Client: The target is a secreted and surface protein from Lysobacter: MAPAGAMADSAARALPETAPKNLLEVAAAQGSFSIFCDSVERAGLTELLNGNGPFTAFIPIDAAFGKLPEGMLETLFRPENKSQLADVLYGHLVPKRKTVVEFERWDALKTVNGRNVAIQSVNKQVSFGTGKVMLPNIYSSNAVIHGIDRVNLPTN

The starting design is an 88-residue minibinder: SSREEDEAILAQVENPELRRIARRALRRLRRILRKGGSLKRVEREIERNKRKALRRFTDKEILHRVMETFVMITILFGNLPGDDDLLQ

The two are predicted to dock like this:
Amino acid sequence: MAPAGAMADSAARALPETAPKNLLEVAAAQGSFSIFCDSVERAGLTELLNGNGPFTAFIPIDAAFGKLPEGMLETLFRPENKSQLADVLYGHLVPKRKTVVEFERWDALKTVNGRNVAIQSVNKQVSFGTGKVMLPNIYSSNAVIHGIDRVNLPTN
Amino acid sequence: SSREEDEAILAQVENPELRRIARRALRRLRRILRKGGSLKRVEREIERNKRKALRRFTDKEILHRVMETFVMITILFGNLPGDDDLLQ
Repeated sequence: MAPAGAMADSAARALPETAPKNLLEVAAAQGSFSIFCDSVERAGLTELLNGNGPFTAFIPIDAAFGKLPEGMLETLFRPENKSQLADVLYGHLVPKRKTVVEFERWDALKTVNGRNVAIQSVNKQVSFGTGKVMLPNIYSSNAVIHGIDRVNLPTN
Repeated sequence: SSREEDEAILAQVENPELRRIARRALRRLRRILRKGGSLKRVEREIERNKRKALRRFTDKEILHRVMETFVMITILFGNLPGDDDLLQ
């Protein structure tokens, strides 16, 4: 039998409030990930992130983008830098769904762009690269989201 | 099925030459797994095929599509059963 999601119940295709939403819908509803959602659209990654996954998304909160060097966000958002923006975003995506507890098993996670990003856990505070996990274990239909307080950059 | 997963990626690849390269890469990766190759071999093969594709093209839009295509392939093979070490 197909999952009891929207496809198995045509009346429930109007989607009850508890139906799972994908990563982008959940991120948009959080209110803290507005700049990330904008960056996904600008990088042309909407279809990729709507895919089946599963994956883990370490999403910088809006305040994290404010910590970038002056002018860097504006530069990344220029149309000619679309591929650079995409590469930054890829550095925040890990294949497979991983919860915060699972991070104690690894010193690093390989992101979808092939780079290793350090995992640190000190006094139960987990960091992904330079970003502390502030909003752990936000579940969606195709990913686990962890809100982080810094943007990881490929050259750092 | 594995065939359906591969075709879903290929359907998103509009450039015919890139699609052909991606199809060949997917077949090679499936062969490695079928022959009992390590997950580390799969990772190296993905990276090798990505680098070859990046050298094949000079158009910036196509190079962007190469990166997207190999990210999709990476996600696909990163979710195989018993492959937690593929991410390490």

Where do they meet?

Consultant: Mostly along binder helix 4. V71, T74 and I75 gather around target V112, with V71 also reaching target L48 and Y90. H64 hydrogen-bonds to target S83, and N79 to the backbone of target P54 and K96. In the binder's tail, D83 and D84 form salt bridges with target K96.

These structures are computed, and every effect on binding is a prediction about the modelled interface, not a measurement. Each trial is compared with the reference, the best design so far.

Client: Is it correct that the E43→Q variant outperforms the starting design?

Consultant: Incorrect; it is predicted to underperform. E43, on helix 3, forms a salt bridge with target K110. Neutral glutamine cannot, and the variant has no reliable placement, so the cause stays uncertain.

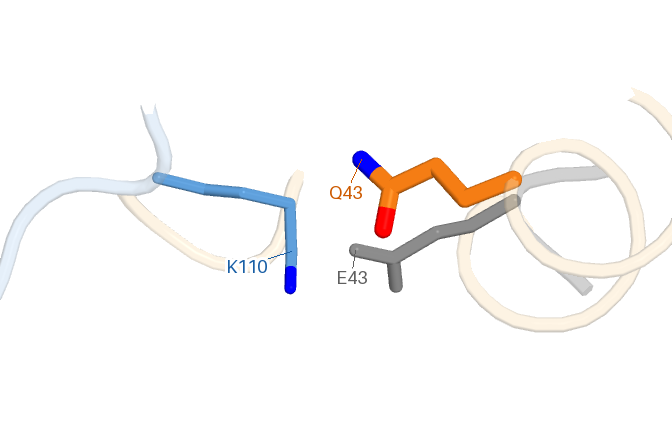
E43→Q beside target K110, with the old side chain gray, the new one orange and target residues blue. Each close-up shows one of several predicted models, with close polar atoms joined by dashes; the description keeps to bonds found in a majority of the models.

Client: True or false: N79→E with Q88→D changes binding very little.

Consultant: False; predicted binding deteriorates sharply. N79 bonds to the target backbone and Q88 rests on target W106; the variant has no dependable docking. Glutamate cannot donate hydrogen bonds as asparagine does, but either replacement could be responsible.

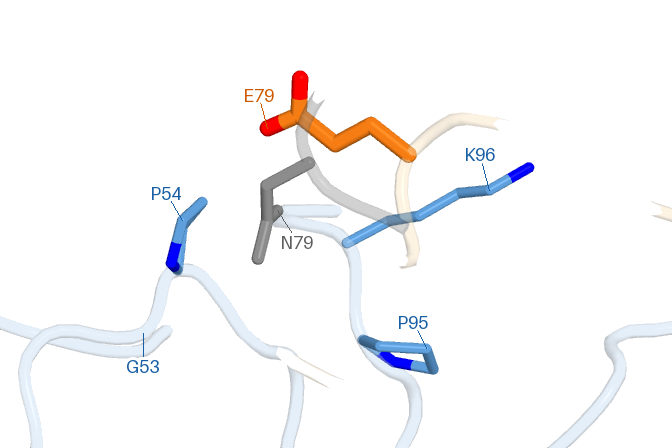
N79→E with target G53, P54, P95 and K96.

Client: Predict the direction in which E43→R with L86→E shifts affinity.

Consultant: Upward; predicted affinity rises, and this becomes the reference. R43 lies against target K110 despite their like charges. Tail position 86, previously without a stable partner, now meets target W106. Binder I75 gains target F55, and D84 pairs with target K98. The tail may be better seated, though neither replacement can take sole credit.

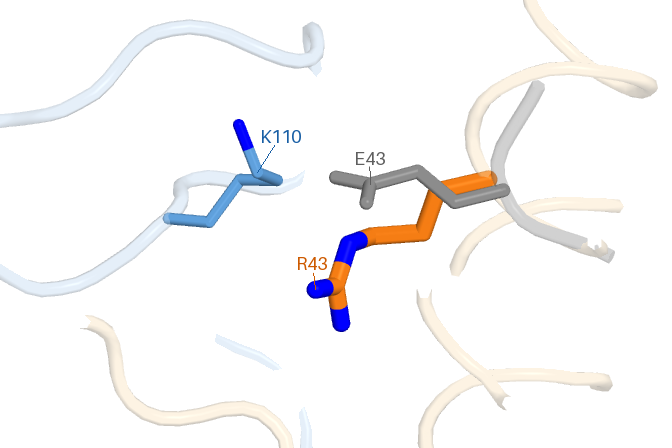
E43→R beside target K110.

Client: Where does G82→P stand relative to this reference?

Consultant: Far behind in the predictions. G82, in the tail, only grazes target K96, and with proline no clear binding arrangement emerges. The loop may need glycine's flexibility.

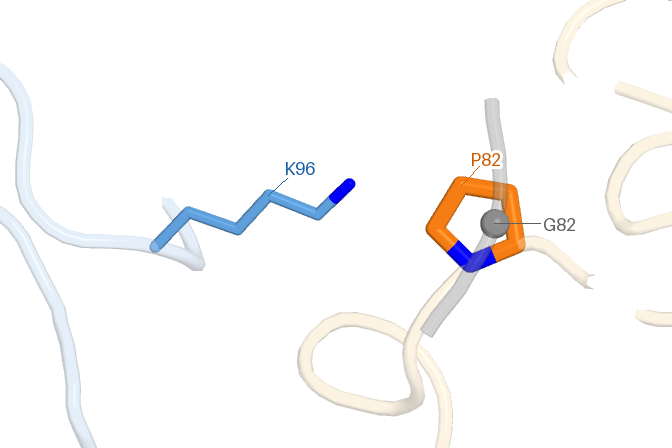
G82→P beside target K96.

Client: How does I75→K change affinity?

Consultant: It is expected to lower it greatly. I75 nestles against target F55 and V112, whereas the lysine variant cannot be placed reliably. Burying a charge in that hydrophobic patch is probably costly.

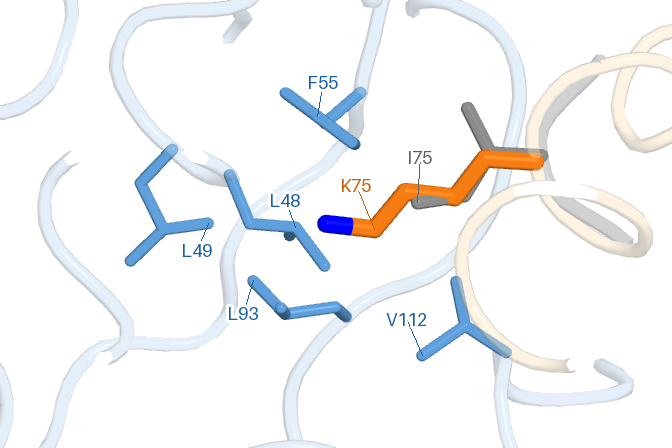
I75→K with target L48, F55 and V112.

Client: Is it correct that M72→D outperforms the reference?

Consultant: Incorrect; it is predicted to fall far short. M72, on helix 4, brushes target L48, and aspartate leaves the docking unresolved. A carboxylate may be unwelcome beside that nonpolar surface.

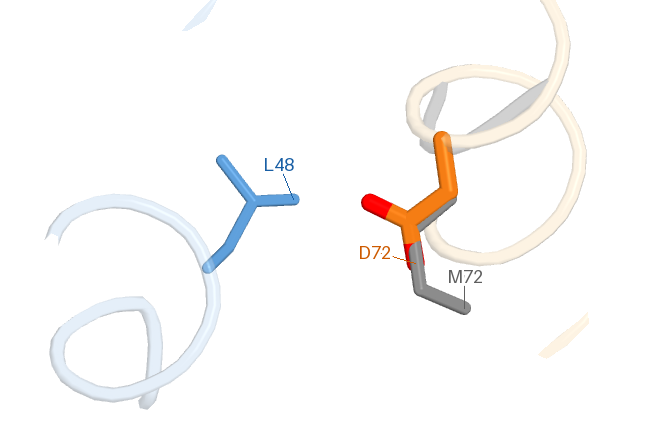
M72→D beside target L48.

Client: True or false: E68→V with D84→E makes little difference.

Consultant: False; modelled binding deteriorates greatly. On helix 4, valine skims target G44 and Y90 much as E68 does, adding target L45. E84 loses D84's hold on target K98 and W106. Binder M72 gains target L48 and H64 switches its hydrogen bond from target S83 to A43, but T74 leaves target V112 and N79 loses its bond to target K96. The losses seem to dominate, whichever replacement causes them.

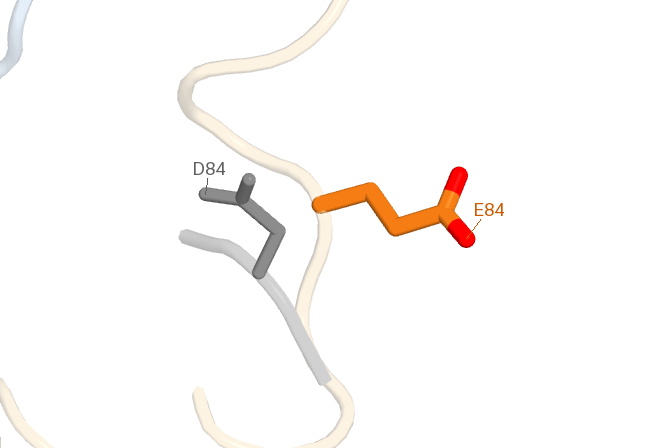
D84→E, with no target residue close enough to draw.

Client: Which way does G82→D shift affinity?

Consultant: Downward; computed affinity drops. Aspartate turns a glancing contact with target K96 into a salt bridge, yet R43 leaves target K110 and H64 loses its bond to target S83. A local gain apparently unsettles distant contacts.

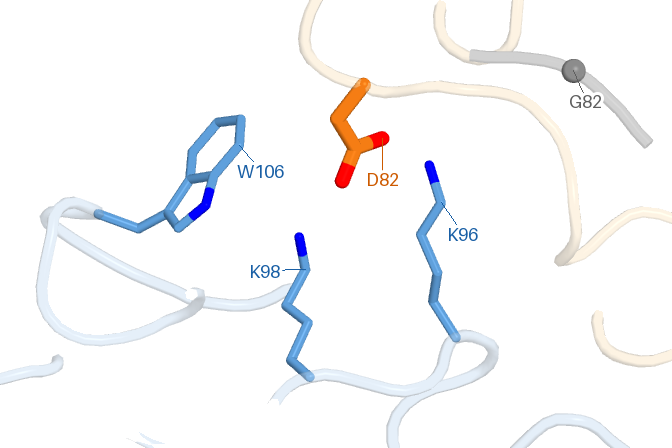
G82→D with target K96, K98 and W106.

Client: Where does R65→W stand?

Consultant: Far behind the reference, as modelled. R65, on helix 4, has no consistent partner in the reference, and the variant's position is uncertain. The contacts don't explain this loss.

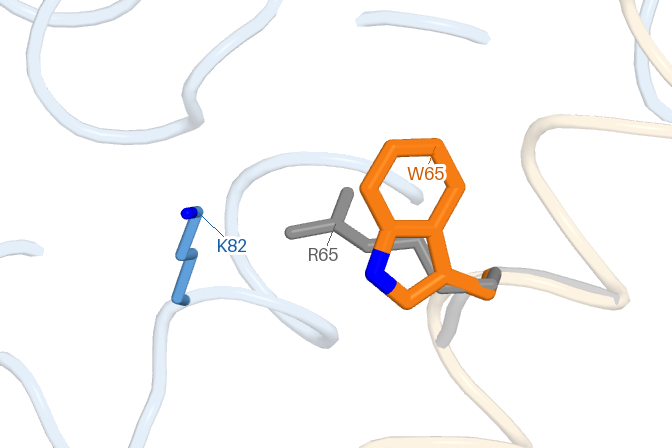
R65→W beside target K82.

Client: How does L80→V change affinity?

Consultant: It lowers predicted affinity sharply. L80, just past helix 4, makes only slight contact with target K96, and valine yields no trustworthy complex. Leucine's shape may help arrange the tail.

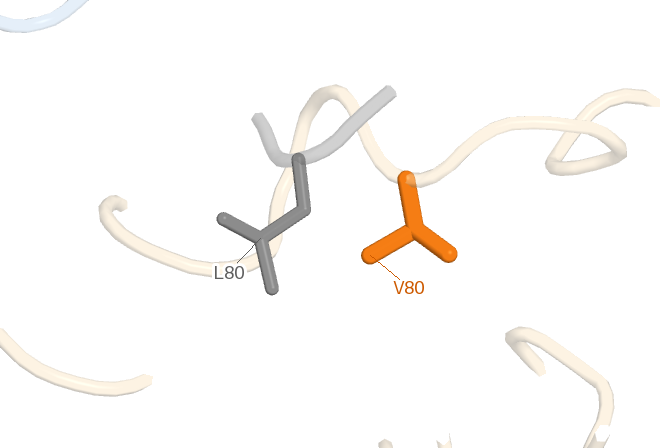
L80→V, with no target residue near enough to show.

Client: Is it correct that D85→L outperforms the reference?

Consultant: Incorrect; it is predicted to do far worse. D85 has no lasting target contact, and the variant docks ambiguously. The tail's negative charge might suit nearby target lysines, but no contact establishes that.

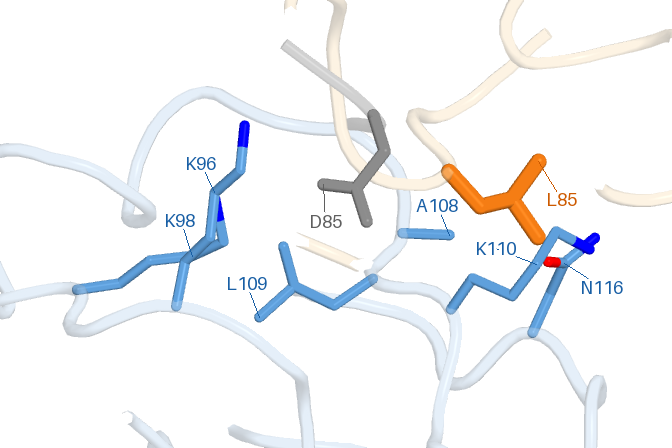
D85→L with target K96, K98, A108 and K110.

Client: True or false: R43→P with L80→V changes binding very little.

Consultant: False; computed binding deteriorates greatly. Position 43 loses target K110, and position 80 its faint touch on target K96. Hydrogen bonds to target S83 and K96 disappear, as does the salt bridge to target K98. Proline may disturb helix 3, but L80→V is already very damaging alone.

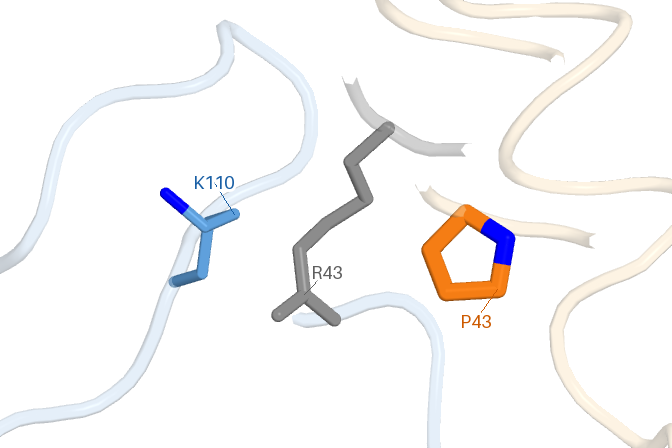
R43→P beside target K110.

Client: Predict the direction for E68→I with G82→Y.

Consultant: Steeply downward in predicted affinity. E68 lightly touches target G44 and Y90, and G82 target K96; the variant has no convincing placement. Other replacements of G82 also fare poorly, though this trial cannot separate the two effects.

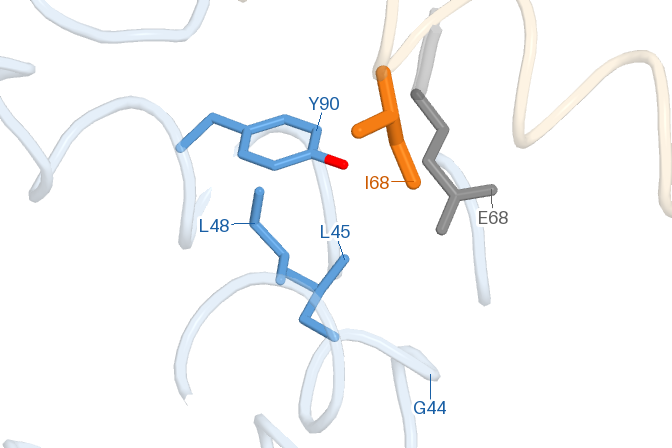
E68→I with target G44, L45, L48 and Y90.

Client: Where does I75→Y stand?

Consultant: Far behind, by prediction. Isoleucine's fit against target F55 and V112 gives way to an unresolved complex. Together with the lysine result, this suggests the patch prefers a compact, wholly nonpolar side chain.

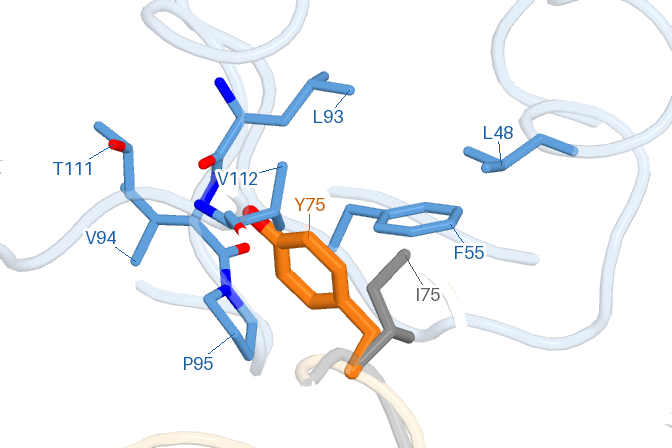
I75→Y with target L48, F55, P95 and V112.

Client: How does L80→F with D85→T change affinity?

Consultant: It is expected to lower it greatly. L80 only grazes target K96, D85 has no regular partner, and the variant's contacts are uncertain. Both positions are sensitive when changed alone, so either could matter.

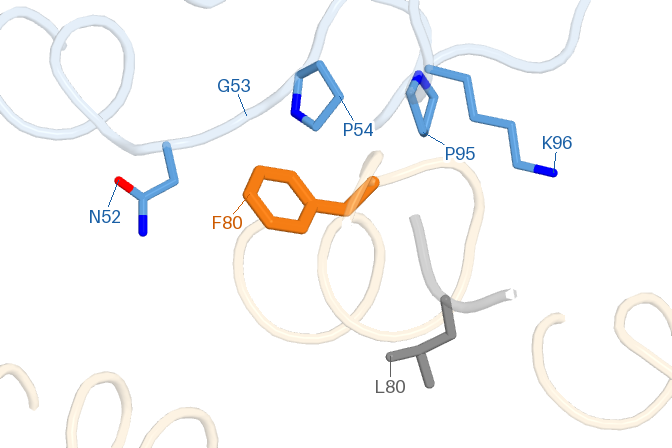
L80→F with target N52, P54, P95 and K96.

Client: Is it correct that N79→Y outperforms the reference?

Consultant: Incorrect; predicted binding is much weaker. N79's small amide bonds to the backbone of target P54 and K96, while tyrosine gives no reliable docking. Its bulky ring probably cannot reproduce that close fit.

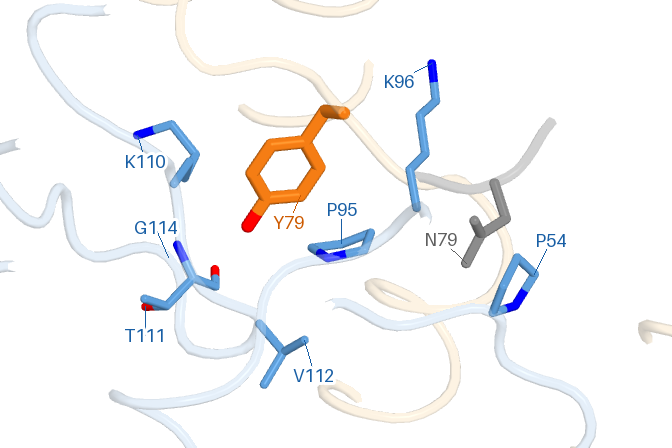
N79→Y with target P54, P95, K96 and V112.

Client: True or false: L76→Y changes binding very little.

Consultant: False; predicted binding improves greatly, making this the reference. Neither leucine nor tyrosine at this helix 4 position contacts the target consistently, but R43 gains a hydrogen bond to the backbone of target K110. Tyrosine may act indirectly through the binder's own packing; the contacts leave that open.

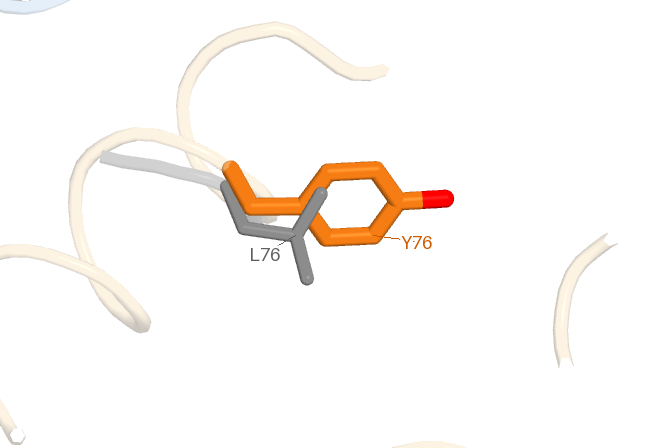
L76→Y, with no target residue close enough to draw.

Client: Which design is best overall?

Consultant: The one carrying E43→R, L76→Y and L86→E, with a confidently modelled interface and far better predicted binding than the start: SSREEDEAILAQVENPELRRIARRALRRLRRILRKGGSLKRVRREIERNKRKALRRFTDKEILHRVMETFVMITIYFGNLPGDDDELQ

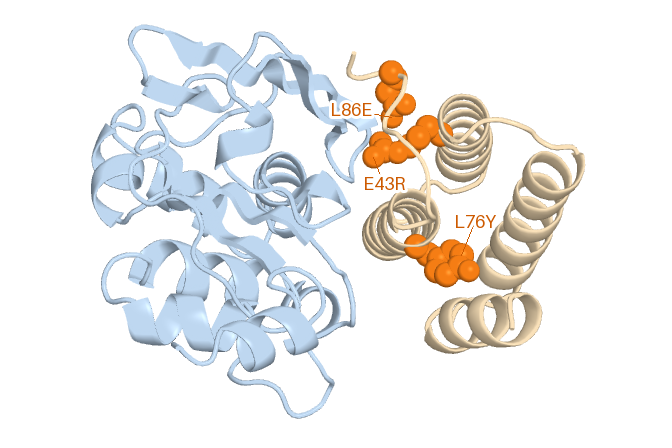
The final complex, with the target pale blue, the binder pale orange and side chains that differ from the start as orange spheres.

Client: What does this target want from a binder?

Consultant: The predictions favor compact side chains on helix 4: V71, T74 and I75, which together cover the hydrophobic patch of target L48, F55, Y90 and V112. Hydrogen bonds flank them, from H64 to target S83 and from N79's small amide to the backbone of target P54 and K96.

Long, basic side chains reach more target backbone: R43 to K110 and T111, K50 to N113, and K60 to E80. In the tail, acidic D84 pairs with target K98, and L87 rests on target A108.

The predictions also favor tyrosine at 76 and keeping M72, R65, L80, G82 and D85, despite their limited contact. They disfavor charge at 72 or 75, tyrosine's bulk at 75 or 79, and a new salt bridge that comes at the expense of contacts elsewhere.